Researcher: How does a small protein grip a helical surface where greasy leucines and valines lie among charged arginines? That is the problem posed by our target, a winged helix-turn-helix domain-containing protein from an unclassified Arthrobacter.

The target sequence is: MNRTRTRILRVLLLEGPATCPELSSKLLLSLSATRRHLNLMASVGLIECVPARRFRASPEKVRGEAEAISAAYLGGVMPPVCPVTTE

The starting design, an 83-residue minibinder, is: DEEAKDRVTTVAILDVMYDLEVKDGKTTTQTIKYKNKTYTVIARAISLGNDVYRVTLKIYKENGELFAEGPFNKSDFEEDDDD

Here is the predicted structure of the unmutated complex.
Amino acid sequence: MNRTRTRILRVLLLEGPATCPELSSKLLLSLSATRRHLNLMASVGLIECVPARRFRASPEKVRGEAEAISAAYLGGVMPPVCPVTTE
Amino acid sequence: DEEAKDRVTTVAILDVMYDLEVKDGKTTTQTIKYKNKTYTVIARAISLGNDVYRVTLKIYKENGELFAEGPFNKSDFEEDDDD
Repeated sequence: MNRTRTRILRVLLLEGPATCPELSSKLLLSLSATRRHLNLMASVGLIECVPARRFRASPEKVRGEAEAISAAYLGGVMPPVCPVTTE
Repeated sequence: DEEAKDRVTTVAILDVMYDLEVKDGKTTTQTIKYKNKTYTVIARAISLGNDVYRVTLKIYKENGELFAEGPFNKSDFEEDDDD
């Protein structure tokens, strides 16, 4: 997961599904770079394509990926806490 | 509001992972806007060693009620992968 893919996910999580051109324009990325990042994230299940060529992010899978990356970089010092909050 | 919890918490974790500078003993504050509501994210870092920090996240609603929380570890190193 890199910073560019994180920026894409932020938009999809907060603003809802978007097309590749919409993301390219909003984030000032080339269409080819944007499509490459979208394809990578879709291949690992972080996003999925929905009608009208839009992409939707899965909050649960994004949280799981971020926690796994943190644990790997930290060498397993402390696992992430339960993602569920009370209430 | 379960959808809001999932999305706001996920974005807060991403912000801590990739956009937030973490300093020993420092508290950082960010806001997240979702569906015309503002959530306040408070992140605090505690050094666990030379290259490791424990990050505690607390996310509050506009009314001050705790919305979500969780400890989170952060490494000092990052990979830049722009292929």

Modeller: Everything I say about structures and binding comes from computational prediction, not measurement. The binder meets the target mainly through its first helix and fourth strand. Each step alters the parent sequence, meaning the best design so far.

Researcher: Does asparagine in place of the binder's Asp19 undermine what the parent sequence does well?

Modeller: No, it is predicted to keep pace. Asp19, in the first helix, forms a salt bridge with the target's Arg3, whereas neutral asparagine only grazes Arg3 and Thr6. The bridge seems dispensable, but with no gain, the parent stays.

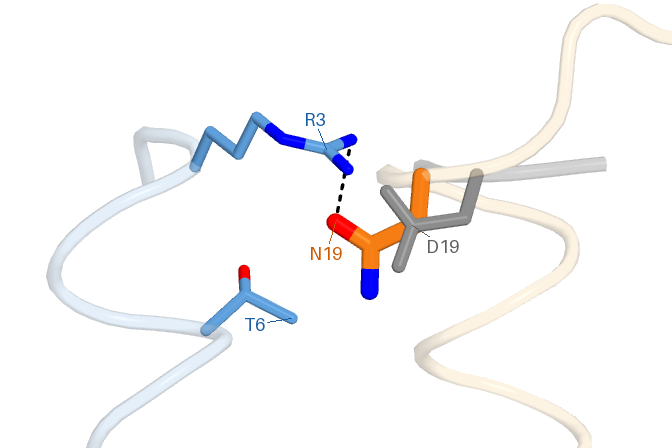
Asparagine in place of Asp19 near the target's Arg3 and Thr6, with the old side chain gray, the new one orange and target residues blue. Here and below, any dashes link polar atoms that lie close in one sampled model; only those that persist from model to model count as bonds in the text.

Researcher: If the binder carried histidine in place of Leu14 and tyrosine in place of Asp19, would it bind more strongly?

Modeller: No, predicted binding weakens sharply, and the pair is dropped. The binder's Leu14, in the first helix, rests against the target's Thr6 and Val62. A polar ring may suit that spot poorly, but the variant cannot be placed reliably, and either substitution could be responsible.

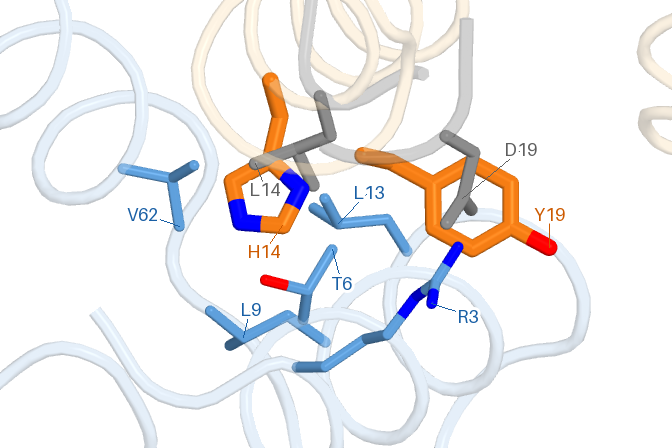
Histidine in place of Leu14 and tyrosine in place of Asp19, with the target's Arg3, Thr6, Leu9, Leu13 and Val62.

Researcher: How does affinity change with isoleucine in place of the binder's Arg7 and glutamine in place of Glu79?

Modeller: Predicted affinity holds steady, so neither is kept. Arg7, in the first helix, hydrogen-bonds to the backbone of the target's Leu13 and leans on Pro59. Isoleucine instead lies against the target's Leu13 and Leu14, perhaps trading a polar bond for comparable nonpolar contact. Binder loop position 79 makes no lasting contact either way.

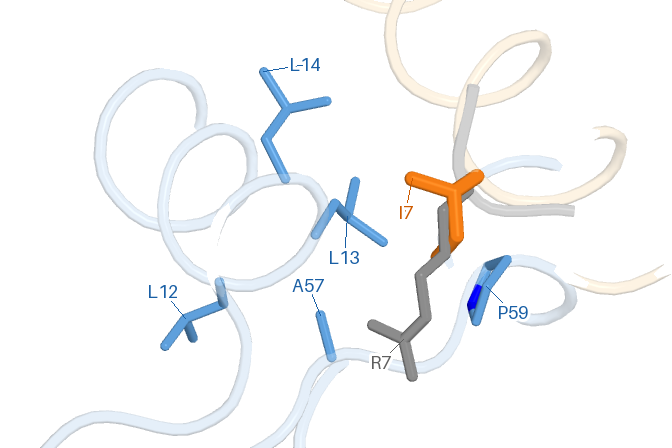
Isoleucine in place of Arg7, near the target's Leu13, Leu14 and Pro59.

Researcher: What are threonine in place of the binder's Asp6 and phenylalanine in place of its Leu14 likely to do?

Modeller: Diminish predicted binding greatly, so both are discarded. Asp6, in the first helix, makes a salt bridge and a backbone hydrogen bond with the target's Arg63. Threonine lacks the charge, and phenylalanine may be too bulky for the space by the target's Val62. With no dependable arrangement for the complex, both explanations remain guesses.

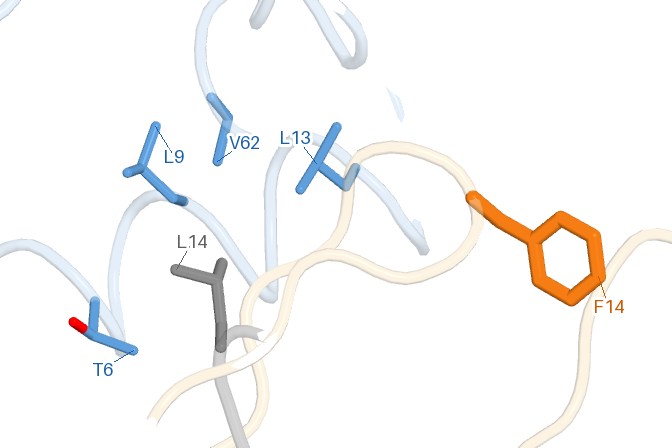
Phenylalanine in place of Leu14, overlaid on the parent's pose beside the target's Thr6, Leu9, Leu13 and Val62.

Researcher: Does proline in place of the binder's Ser75 undermine the parent sequence?

Modeller: No, it keeps pace in the prediction, and serine stays. Ser75, in the fourth strand, touches the target's Tyr73. With proline, the binder shifts and this position meets the target's Ser70 instead, apparently an even exchange.

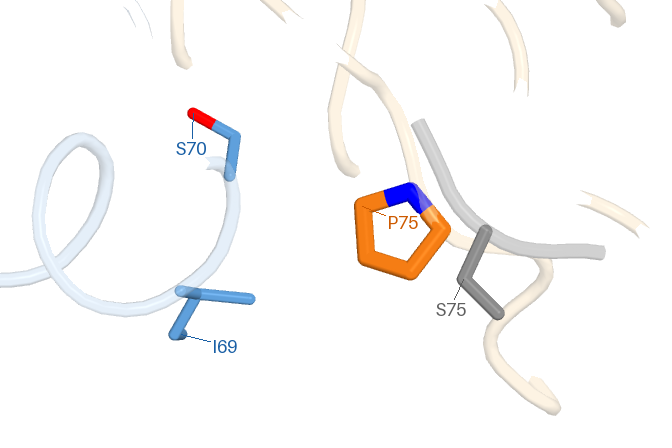
Proline in place of Ser75 near the target's Ile69 and Ser70, with the old binder overlaid on the new pose.

Researcher: Would serine in place of the binder's Asp19 strengthen binding?

Modeller: No, modelled binding stays about the same, as does the parent. Short, neutral serine gives up the salt bridge to the target's Arg3 and finds no regular partner. Like asparagine, it suggests this bridge contributes little.

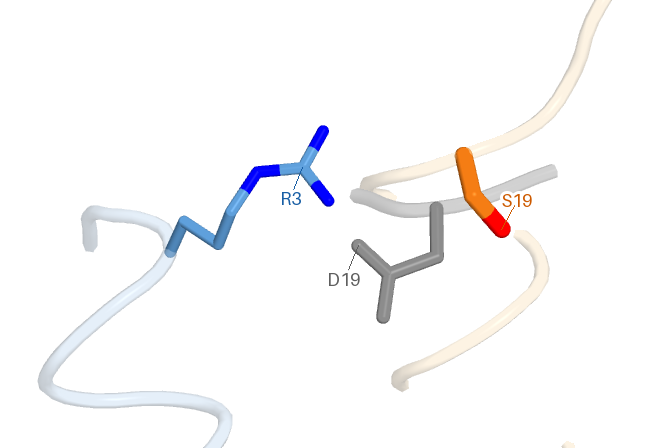
Serine in place of Asp19, with the target's Arg3.

Researcher: Describe the change in affinity with glutamate in place of the binder's Lys5.

Modeller: Predicted affinity rises, and this becomes the parent sequence. Neither side chain, early in the first helix, keeps in contact with the target, so the cause is unclear. Elsewhere, the binder's Ile13, Leu48 and Leu66 gain contacts with the target's Val81, Leu74 and Val84, respectively, while its Asp6 leaves Pro59 and its Asp81 leaves Asn2. Negative charge might favor the helix's start or suit this arginine-rich target.

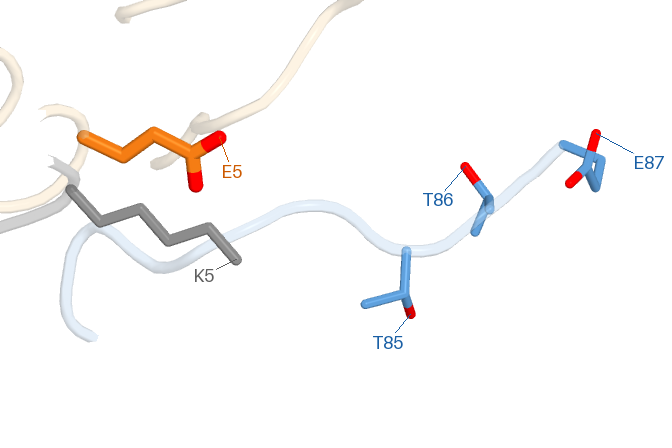
Glutamate in place of Lys5, with the target's Thr85, Thr86 and Glu87.

Researcher: What are arginine in place of the binder's Asp6 and proline in place of Ser75 likely to do?

Modeller: Likely nothing, by the prediction, so neither is carried forward. Arginine loses aspartate's bonds to the target's Arg63, but reaches Pro59 and forms a salt bridge with Glu60. Proline touches the target's Tyr73, as serine does. With both charges nearby on the target, position 6 seems able to switch partners.

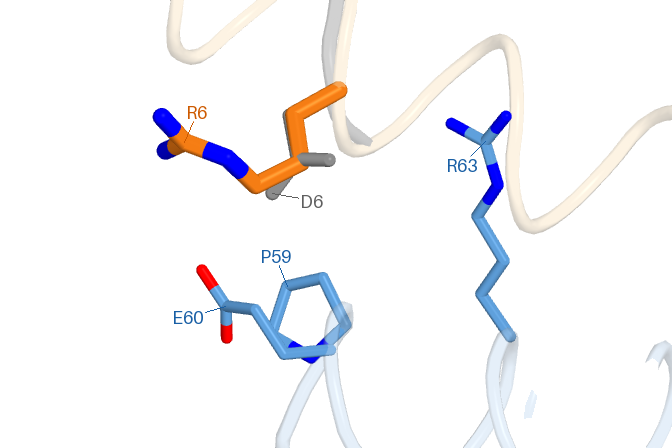
Arginine in place of Asp6, with the target's Pro59, Glu60 and Arg63.

Researcher: Do serine in place of the binder's Asp1 and tyrosine in place of Glu78 undermine the parent sequence?

Modeller: No, they are predicted to build on it, and both are kept. Neither original loop residue holds onto the target, nor does the serine. Tyr78, however, settles against the target's Arg3, and aromatic rings pair well with arginine's flat, charged end. That plausibly helps, though the two substitutions share the result.

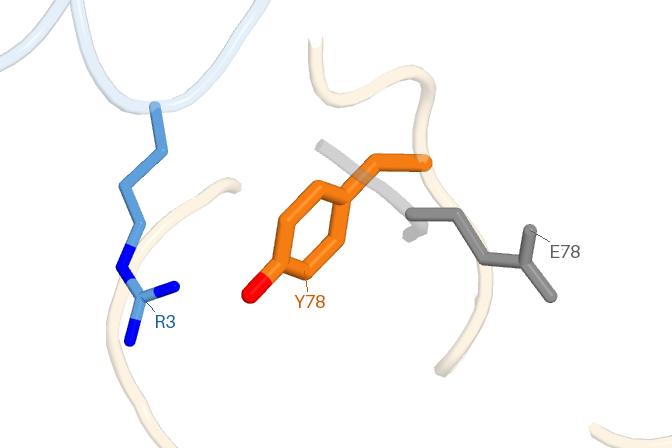
Tyrosine in place of Glu78, with the target's Arg3.

Researcher: Would binding get stronger with glutamate in place of the binder's Ile13 and tryptophan in place of Asp19?

Modeller: No, it is expected to weaken greatly, so the parent stands. Ile13, in the first helix, nestles against the target's Arg63 and Val81. Glutamate loses that packing and brings negative charge close to the target's Glu67. Tryptophan gains contact with the target's Arg3 and Arg7 and hydrogen-bonds to Thr6, where Asp19 now only brushes Arg3. I suspect lost packing and repulsion outweigh those additions, but neither substitution appears alone.

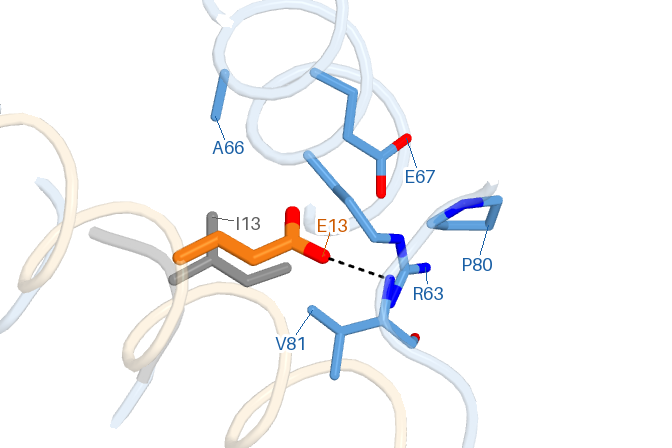
Glutamate in place of Ile13, near the target's Arg63, Glu67 and Val81.

Researcher: How does affinity respond to aspartate in place of the binder's Ser1 and lysine in place of Glu5?

Modeller: Predicted affinity falls, so Ser1 and Glu5 remain. These substitutions restore the starting residues, and neither position contacts the target consistently, before or after. Yet the binder shifts, its Met17 leaving the target's Ile69 and its Phe72 leaving Ser70. This fits the earlier benefit of Glu5, without isolating it.

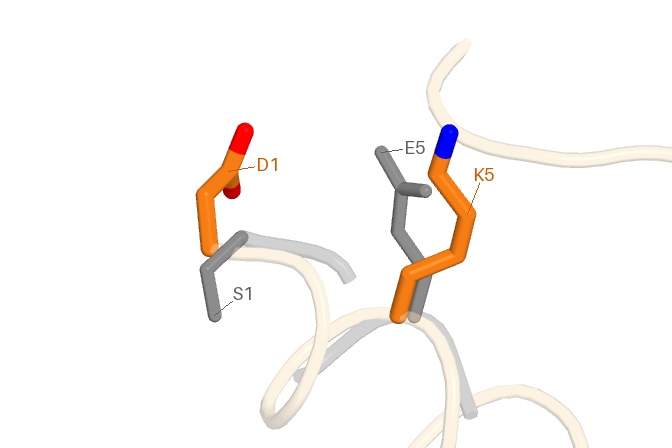
Lysine in place of Glu5 and aspartate in place of Ser1, with no target residue close enough to draw.

Researcher: What is threonine in place of the binder's Lys33 likely to do?

Modeller: Likely nothing to predicted binding, and lysine stays. Either residue, in the first strand, merely skims the target's Leu14, so there is probably little to gain or lose.

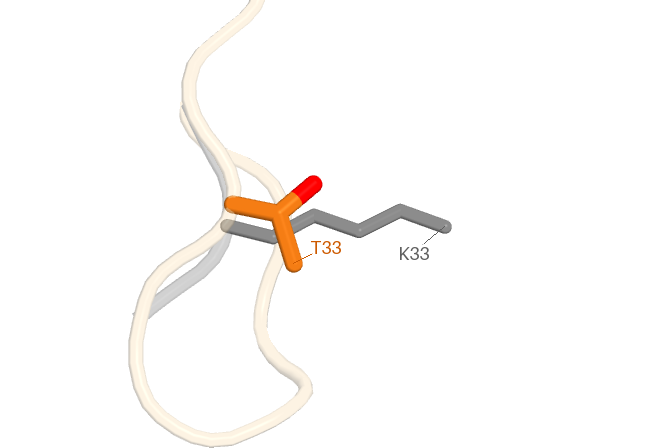
Threonine in place of Lys33, with no target residue close enough to draw.

Researcher: Do threonine in place of the binder's Pro71 and arginine in place of Lys74 undermine the parent sequence?

Modeller: No, the prediction has them building on it, and both join the parent. In the fourth strand, threonine touches the target's Met78 as proline does, and arginine, like lysine, only grazes Tyr73. These contacts don't explain the gain. Threonine generally suits a strand better than proline, but either substitution could be contributing.

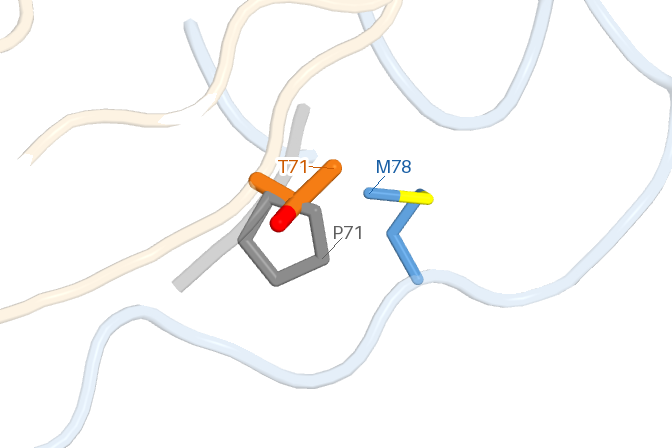
Threonine in place of Pro71, with the target's Met78.

Researcher: If the binder carried valine in place of Arg7 and leucine in place of Thr10, would binding strengthen?

Modeller: No, modelled binding weakens markedly, and both are rejected. Thr10, in the first helix, fits among the target's Leu13, Pro59, Val62 and Arg63, hydrogen-bonding to Arg63. Leucine loses that bond and the Leu13 contact, and the binder shifts. Valine still touches the target's Leu13 but loses arginine's bond to its backbone. Since isoleucine is tolerated at position 7 in an earlier pair, I suspect the larger, nonpolar residue at position 10.

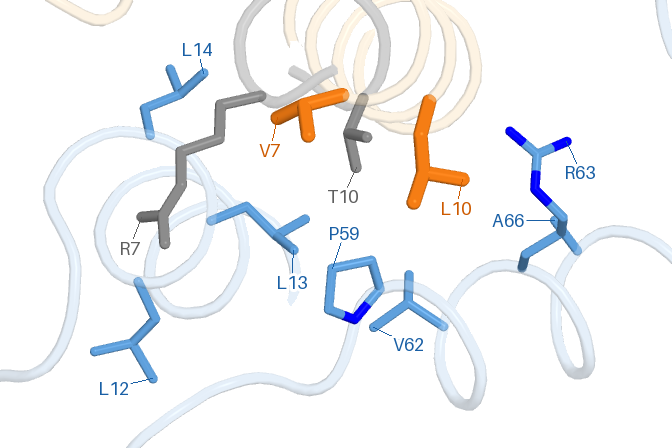
Leucine in place of Thr10 and valine in place of Arg7, near the target's Leu13, Pro59, Val62 and Arg63.

Researcher: Describe the change in affinity with aspartate in place of the binder's Leu14 and histidine in place of Tyr34.

Modeller: Predicted affinity falls steeply, and the parent is unchanged. The binder's Leu14 now sits against the target's Leu9 and Val62, while its Tyr34, in the first strand, covers the target's Leu14. Burying a charge and shrinking that cover could both be costly, though the variant has no trustworthy placement to confirm it.

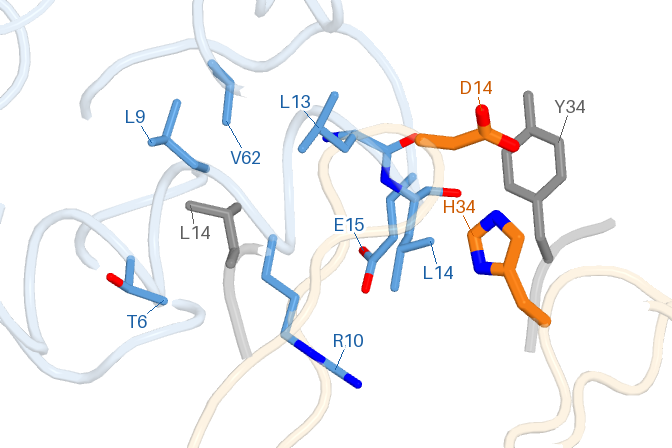
Aspartate in place of Leu14 and histidine in place of Tyr34, overlaid on the parent's pose near the target's Leu9, Leu14 and Val62.

Researcher: What are serine in place of the binder's Glu3 and phenylalanine in place of Ser75 likely to do?

Modeller: Diminish predicted binding, so neither is kept. Position 3, in the first helix, has no stable contact either way. Phenylalanine still touches the target's Tyr73 but loses the hydrogen bond Ser75 now makes to it. The binder's Val52 also leaves Tyr73, and its Tyr78 leaves Arg3. Proline is tolerated here without a hydroxyl, so bulk may matter more, though serine at position 3 could contribute.

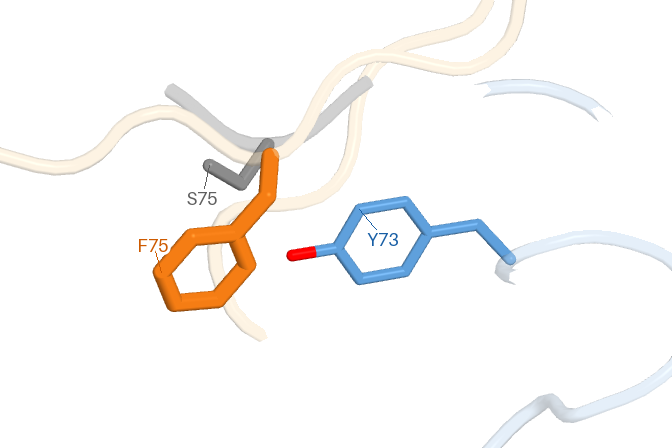
Phenylalanine in place of Ser75, with the target's Tyr73.

Researcher: Which design comes out best overall?

Modeller: The one carrying Ser1, Glu5, Thr71, Arg74 and Tyr78. It is predicted to bind far better than the starting design, with a confidently modelled interface.

Its sequence is: SEEAEDRVTTVAILDVMYDLEVKDGKTTTQTIKYKNKTYTVIARAISLGNDVYRVTLKIYKENGELFAEGTFNRSDFYEDDDD

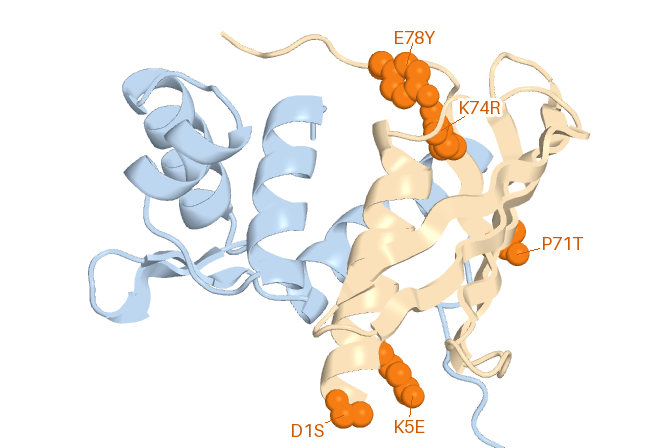
The final complex, with the target pale blue, the binder pale orange and side chains that differ from the start as orange spheres.

Researcher: What does this target want from a binder?

Modeller: The predictions favor preserving the first helix's central contacts: a small, hydrogen-bonding threonine at position 10, a nonpolar residue at 13 against the target's Arg63 and Val81, and leucine at 14 against Leu9 and Val62. Every variant altering these fares far worse, though each includes a second substitution. The binder's Val11, Ile32 and Tyr34 supply nonpolar cover for the target's Leu14, and its Asp15 pairs with Arg10.

They also favor a fourth strand lying along the target's Ser70, Tyr73 and Met78, with threonine at binder position 71 and a compact residue at 75, along with tyrosine at 78 beside the target's Arg3 and glutamate at 5. Binder positions 6, 7, 19 and 33 appear more forgiving. The things to avoid are negative charge near the target's Glu67, extra bulk at binder positions 10 and 75, and rings or charges at 14.